Substitutions in a minibinder against a Corynebacterium sigma factor

The target was a sigma-70 family RNA polymerase sigma factor from Corynebacterium, possibly a single domain of it.

Target sequence: MTVFSLPGSRKREFSRLFREHYPAVLAYLRRRVPPSHAEELAADVFERAWSGFDSVRGTPLPWLYGIARNVMREFYRTRRETENLDDHELESYAGYDAVDLSLDISEAFLRLPSAEQEILTLHAWEGLDHPEIAEVLGISRTNVRVRLHRARTHLSELTGESDV

Starting binder sequence: MSEAEELLRELQEIVQELIRRVQDDDDDDDDDDDEELLIDLKLLHVLIKRAIREVARGGPFSPSEPRRWLKAARGANPKTVVAKLLRLFLA

The two are predicted to dock like this:
């Protein structure tokens, strides 16, 4: 599909998709990447969405978050390849929304494996239900339920350790 | 680089500058018009990025559409520029 060849009705559908969902996609990225990069990556998400938005079934936001996840993973992969990432890794995990957590929860959360952090935040920050998380991560709904349970149990254990 | 690509990159620069101007407005107002304007400018930026990618792949592109878009982008008022560009895009 090209910008020049699409009918006006399809272009208007893309514009509606963008207006409705751009703030949510930008917020997803702002929580997970350095602030100076979030808008550029959000533009990349929607530039990629252009090719596939016709094929979306149901609500498009989980599909857009899936693209955003891929864009973000490519961003960090490229940074690892070009330089030592010690400062960048710290910056990427110290998102501004993490400041709202209690110190005990924040320390326990940061000790979780990154996959557990990811599935917890998709639920807690983006408010996604199990089917929506499954779409974002490309895994089964049953697998989401198991992984969420495991992540919550692990967080609870680490939070209990902090009490000691 | 083709003439179409050069015109689109010039258009991209103009739109990015308009975004910066609207973002850097140091009014303490919570003007919903500025927020809506900014969303429209960011939409145009995405469309221009997509067009550049398509032209760079060597599609059969006349520079006539990029010329029209660039002409529409030459104005002082960001709201007028956005209205003209969206009308041309949606045609």
């Amino acid at each position: 599909m090209t910008v020049f060849s699409l009918p006006g009705s399809r272009k208007r559908e893309f514009s509606r998709l963008f207006r409705e969902h751009y703030p949510a996609v930008l917020a997803y990225l702002r929580r997970r990447v350095p602030p100076s990069h979030a808008e550029e990556l959000a533009a990349d998400v929607f530039e990629r969405a252009w090719s596939g938005f016709d094929s979306v079934r149901g609500t498009p936001l989980p599909w857009l978050y899936g693209i955003a996840r891929n864009v973000m993973r490519e961003f960090y992969r490229t940074r690892r390849e070009t330089e030592n990432l010690d400062d960048h890794e710290l910056e990427s995990y110290a998102g501004y929304d993490a400041v709202d957590l209690s110190l005990d929860i924040s320390e326990a959360f940061l000790r979780l494996p990154s996959a557990e952090q990811e599935i917890l935040t998709l639920h807690a920050w983006e408010g996604l239900d199990h089917p929506e998380i499954a779409e974002v991560l490309g895994i089964s709904r049953t697998n989401v339920r198991v992984r969420l349970h495991r992540a919550r149990t692990h967080l609870s254990e680490l939070t209990g350790e902090s009490d000691v | 680089m083709s003439e179409a690509e050069e015109l689109l990159r010039e258009l991209q620069e103009i739109v990015q500058e308009l975004i910066r101007r609207v973002q850097d407005d140091d009014d303490d107002d919570d003007d919903d018009d500025d927020e809506e304007l900014l969303i429209d400018l960011k939409l145009l930026h995405v469309l221009i990025k997509r067009a550049i990618r398509e032209v760079a792949r060597g599609g059969p592109f006349s520079p006539s559409e990029p010329r029209r878009w660039l002409k529409a982008a030459r104005g002082a008022n960001p709201k007028t520029v956005v209205a003209k560009l969206l009308r041309l895009f949606l045609a």

All structures and binding outcomes here were computed, and none had experimental support.

Trial 1. Predicted binding after A51→P was far worse than that of the incumbent, the best design so far, which at this point was the starting binder. A51, in the binder's second helix, had rested against target V3 and F4, whereas the proline made no stable contact. Further along the helix, binder I39, L47 and R50 lost nonpolar contacts with target Y22, W50 and E47, respectively. Proline lacks the amide hydrogen needed for helical hydrogen bonding, so it probably distorted the helix that supplied most of the interface.

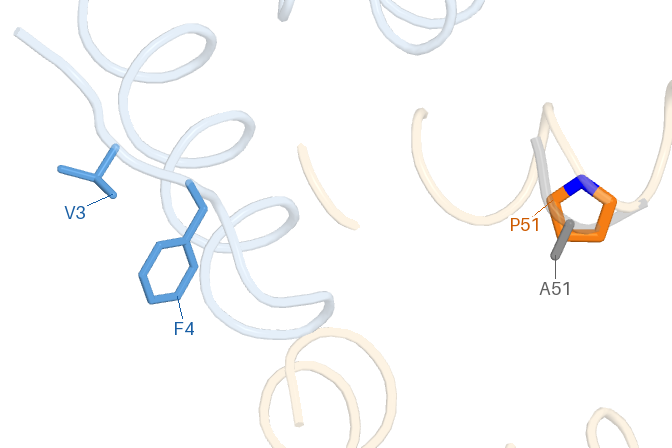
A51→P is shown near target V3 and F4, with the old side chain in gray, the new one in orange and target residues in blue. Each close-up shows one of several predicted models, with close polar atoms joined by dashes; only those that persist from model to model count as bonds in the text.

Trial 2. Given F61→W, modelled binding stayed level. F61 lay in a binder loop and touched target F4. Tryptophan preserved that contact and also reached target T2. The larger ring was evidently accommodated, but the added contact brought no clear benefit, and the incumbent kept its phenylalanine.

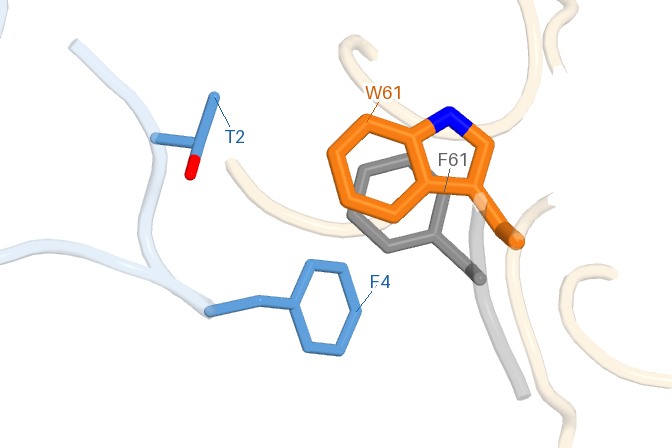
F61→W is shown with target T2 and F4.

Trial 3. The I39→D variant was predicted to bind the target more weakly. I39, in the second helix, had lain against target F18, R19 and Y22, while aspartate only grazed F18 and R19. An acid might seem a natural partner for that arginine, but no salt bridge formed. The likely cost was the exchange of a hydrophobic side chain for a short, charged one beside aromatic rings. I39 was retained.

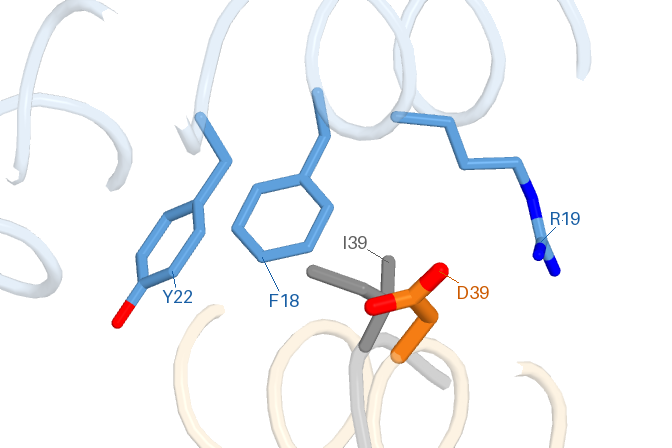
I39→D is shown with target F18, R19 and Y22.

Trial 4. Computed binding after V46→I was worse than the incumbent's. V46, in the middle of the second helix, had nestled among target F14, F18, A43, F46 and E47. Isoleucine, although larger, no longer touched A43 or F46. Nearby, binder L47 lost target F14, and binder K49 switched its salt bridge from target D44 to E47. This suggested a snug site where even one extra carbon could shift the helix, and the valine stayed.

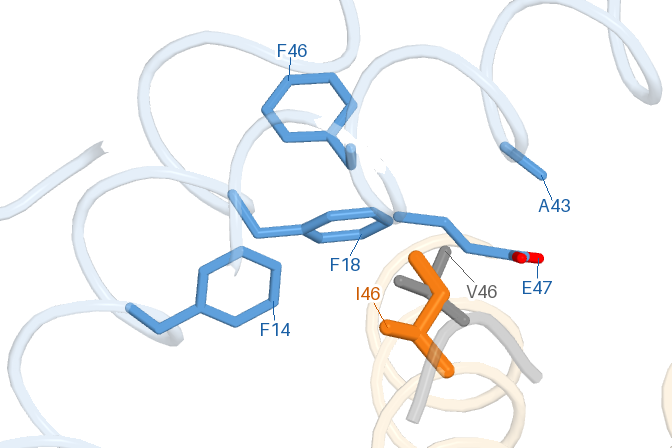
V46→I is shown with target F14, F18, A43, F46 and E47.

Trial 5. With F61→L, expected binding held steady. Leucine touched target F4 as phenylalanine had. Binder F89 also came into contact with F4, while binder E65 lost it and binder A51 lost target V3. Taken with the tryptophan result, this implied that loop position 61 tolerated hydrophobic side chains of different sizes and did not need a ring. The incumbent was unchanged.

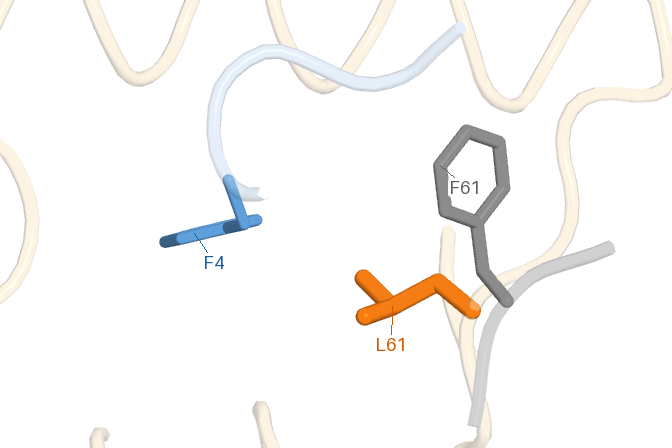
F61→L is shown with target F4.

Trial 6. The L43→W variant was predicted to bind far more weakly. L43, in the second helix, had fitted against target F14, S15 and F18. With tryptophan, the binder could not be placed reliably on the target, so no new contacts could be interpreted. A plausible explanation was that the bulky indole did not fit the space leucine had occupied. The substitution was discarded.

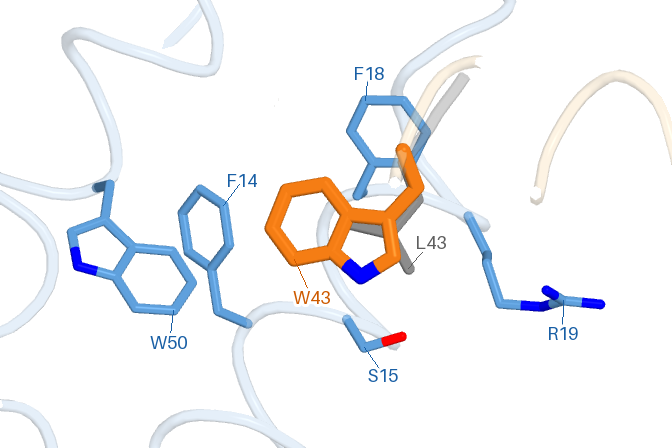
L43→W is shown with target F14, S15, F18, R19 and W50.

Trial 7. Modelled binding after F89→E was on par with the incumbent's. F89, in the binder's fourth helix, had touched target V3 and K11 and made a backbone hydrogen bond to K11. Glutamate gave up the nonpolar contacts but kept the hydrogen bond, which does not require a particular side chain. It formed no salt bridge with the lysine. The ring therefore seemed dispensable, though with nothing gained, F89 remained.

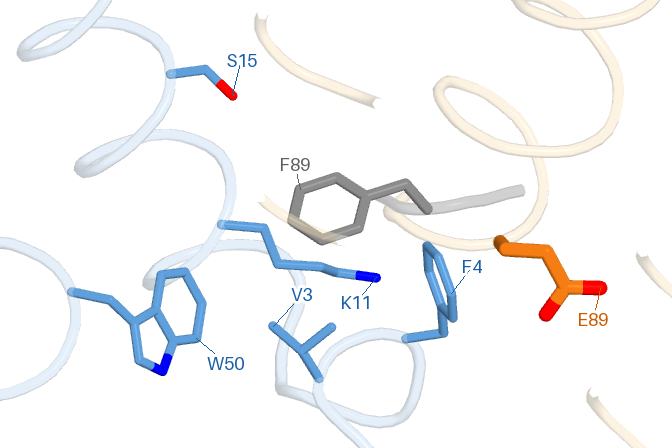
F89→E is shown with target V3, F4, K11, S15 and W50.

Trial 8. Given E54→I, predicted binding dropped. E54, late in the second helix, had touched target T2 and V3 and formed a hydrogen bond to the V3 backbone. Isoleucine, whose side chain cannot make such a bond, kept only a nonpolar contact with V3. Binder F61 and E65 also slipped from target F4 to V3 and T2, respectively. The glutamate may have helped position the target's N-terminal loop, and it was kept.

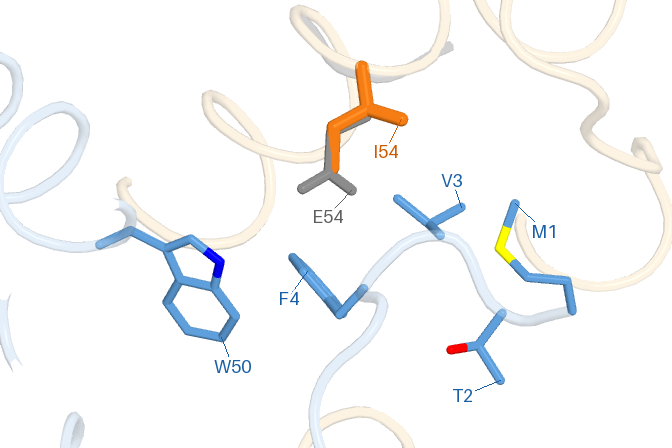
E54→I is shown with target M1, T2, V3, F4 and W50.

Trial 9. The R53→Y variant was computed to bind about as well as the incumbent. R53, in the second helix, had formed a salt bridge with target E47, which tyrosine merely brushed. Losing the bridge cost little, perhaps because binder R50 still paired with the same glutamate, and because exposed salt bridges often contribute only modestly in water. The substitution was not adopted.

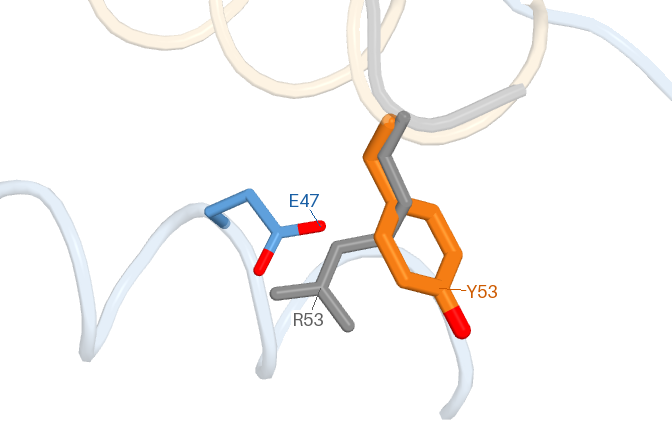
R53→Y is shown with target E47.

Trial 10. Predicted binding after L43→A was far below the incumbent's. Alanine touched target F18 but could not reach F14 or S15 as leucine had. Elsewhere, binder I39 lost target Y22, and binder R50 lost its salt bridge to target E47. Since both a much larger and a much smaller side chain had fared badly, leucine appeared to fill a hydrophobic site of well-defined size. It stayed in place.

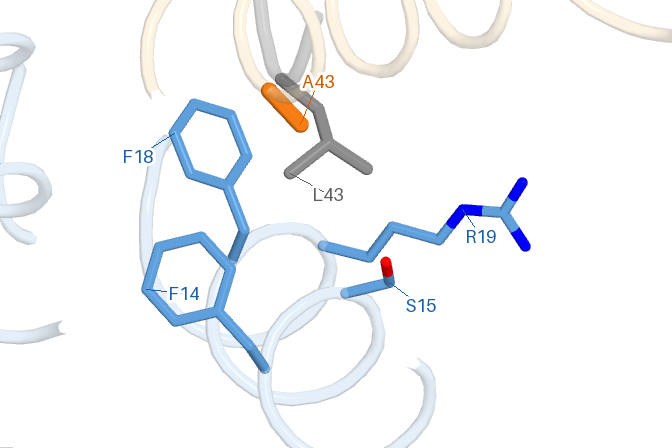
L43→A is shown with target F14, S15, F18 and R19.

Trial 11. With L43→K, modelled binding fell, though less steeply than with alanine or tryptophan. Lysine kept the contacts with target S15 and F18 and added a hydrogen bond to S15, but it lost F14. Its flexible hydrocarbon stem probably stood in partly for leucine, while the hydrogen bond seemed unable to repay the poorer fit and the cost of a charge in nonpolar surroundings. L43 was again retained.

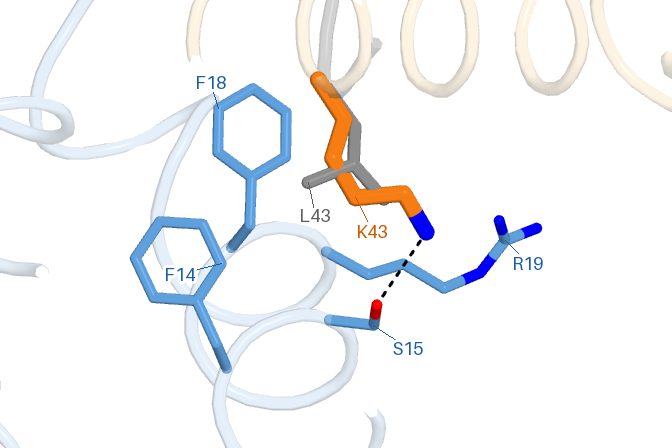
L43→K is shown with target F14, S15, F18 and R19.

Trial 12. The K42→R variant was expected to bind about the same as the incumbent. K42, in the second helix, had lain along target F18 and Y22 and formed a salt bridge with target E39. Arginine preserved these interactions and added a hydrogen bond to Y22, but it also brought its positive charge close to target R30. The gain and the repulsion may have offset each other, and the lysine stayed.

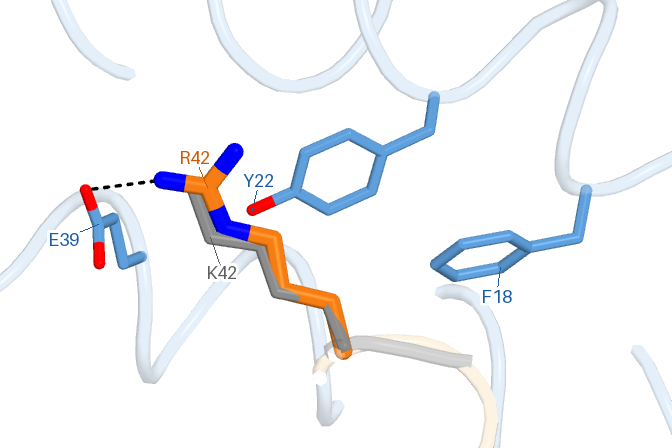
K42→R is shown with target F18, Y22 and E39.

Trial 13. Computed binding after R50→I was better than the incumbent's. R50, in the second helix, had touched target V3, E47 and W50, with a salt bridge to E47 and a hydrogen bond to target S51. Isoleucine kept the nonpolar contacts and gave up the polar ones. Meanwhile, binder K49 gained a salt bridge to target E47, and binder F61 reached target T2. A compact hydrophobic side chain probably suited the surface beside the target's tryptophan better than a flexible, charged one, especially with a neighbor available to pair with the glutamate. This variant became the incumbent.

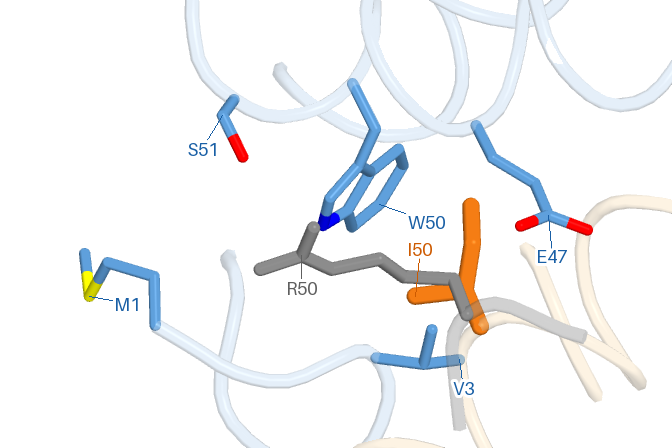
R50→I is shown with target M1, V3, E47, W50 and S51.

Trial 14. Given A51→R, predicted binding stayed level with the new incumbent. There, A51 had touched target F4, whereas arginine made no lasting contact, and binder W69 lost F4 as well. The comparison with trial 1 was instructive, although the backgrounds differed at binder position 50. Both substitutions removed the alanine's contacts, but only proline was harmful, which pointed to helix geometry as the cause of that earlier loss. A51 was kept.

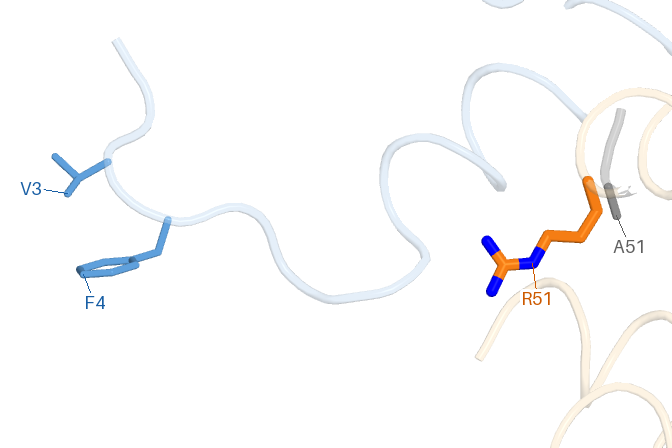
A51→R is shown with target V3 and F4.

Trial 15. The E65→K variant was modelled to bind much as the incumbent did. E65, in the binder's third helix, had only skimmed target F4. Lysine made fuller contact with F4 and formed a hydrogen bond to its backbone. The contacts did not explain why this brought no improvement, but the position evidently accepted either charge. The glutamate remained.

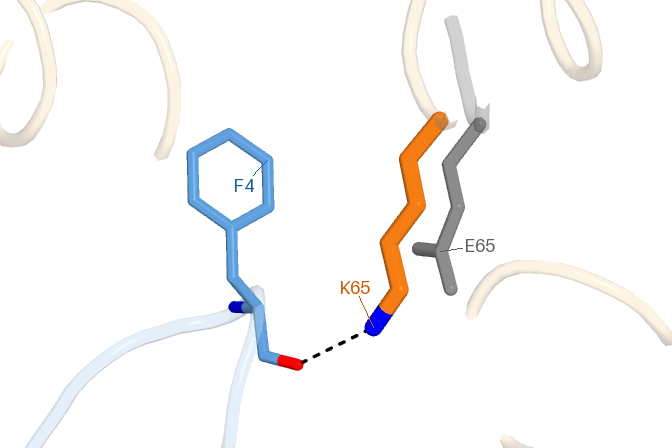
E65→K is shown with target F4.

Trial 16. Predicted binding after K49→R was stronger than the incumbent's. K49, in the second helix, had formed salt bridges with target D44 and E47 and leaned against E47. Arginine maintained all of this and added contact with target A43. Its broad guanidinium group can donate hydrogen bonds in several directions, which probably suited the neighboring carboxylates while covering more of the target helix. The substitution was carried forward alongside R50→I.

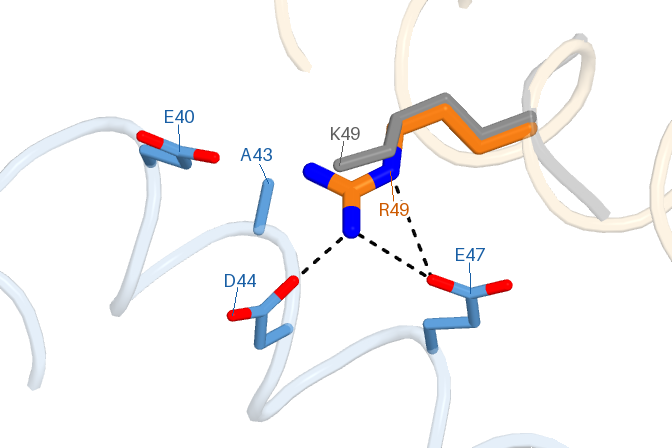
K49→R is shown with target E40, A43, D44 and E47.

Trial 17. With K42→H, computed binding stayed level. In the incumbent, K42 had touched target F18 and Y22, with a hydrogen bond to Y22 and a salt bridge to target E39. Histidine kept the aromatic contacts and the hydrogen bond, and it touched E39 without forming a salt bridge. As lysine, arginine and histidine performed alike, contact with the rings may have mattered more here than a full positive charge. The incumbent stood.

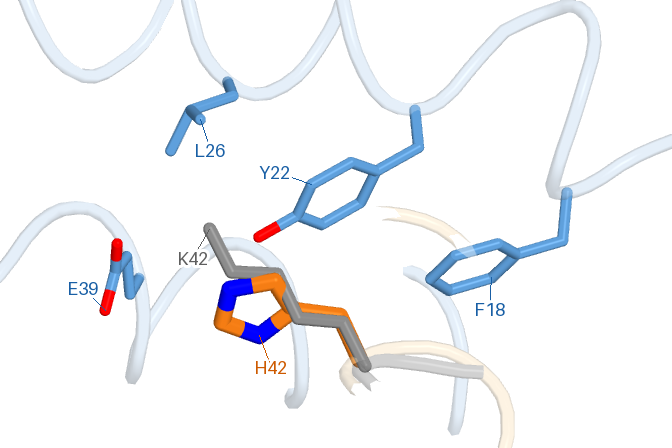
K42→H is shown with target F18, Y22, L26 and E39.

The best design overall was the one from trial 16, carrying K49→R + R50→I. It was predicted to bind far better than the starting binder, and its interface was modelled with confidence.

Final binder sequence: MSEAEELLRELQEIVQELIRRVQDDDDDDDDDDDEELLIDLKLLHVLIRIAIREVARGGPFSPSEPRRWLKAARGANPKTVVAKLLRLFLA

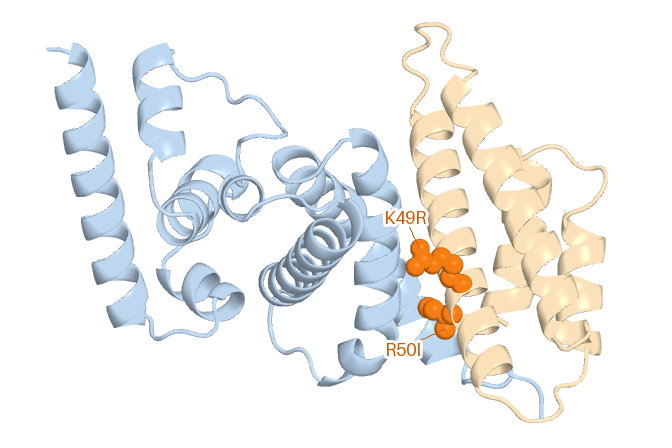
The whole final complex is shown with the target in pale blue, the binder in pale orange and the side chains changed by K49→R + R50→I as orange spheres.

For this target, the predictions favored an intact second helix presenting closely fitted hydrophobic side chains. Binder I39 covered target F18 and R19, L43 fitted against F14, S15 and F18, and V46 sat among F14, F18, A43 and F46. Beside this core, they favored isoleucine at binder position 50, against target W50, and arginine at 49, paired with target D44 and E47. Glutamate was preferred to isoleucine at binder position 54, although its hydrogen bond was absent from the final model, leaving the reason uncertain.

Binder positions 42, 53, 61, 65 and 89 tolerated the substitutions tried, as position 51 tolerated arginine, and extra contacts at these sites gave no clear gain. The changes to avoid, according to the predictions, were proline within the main binding helix, charge at position 39 or 43, extra bulk at 43 or 46, and a side chain too small to fill the site at 43.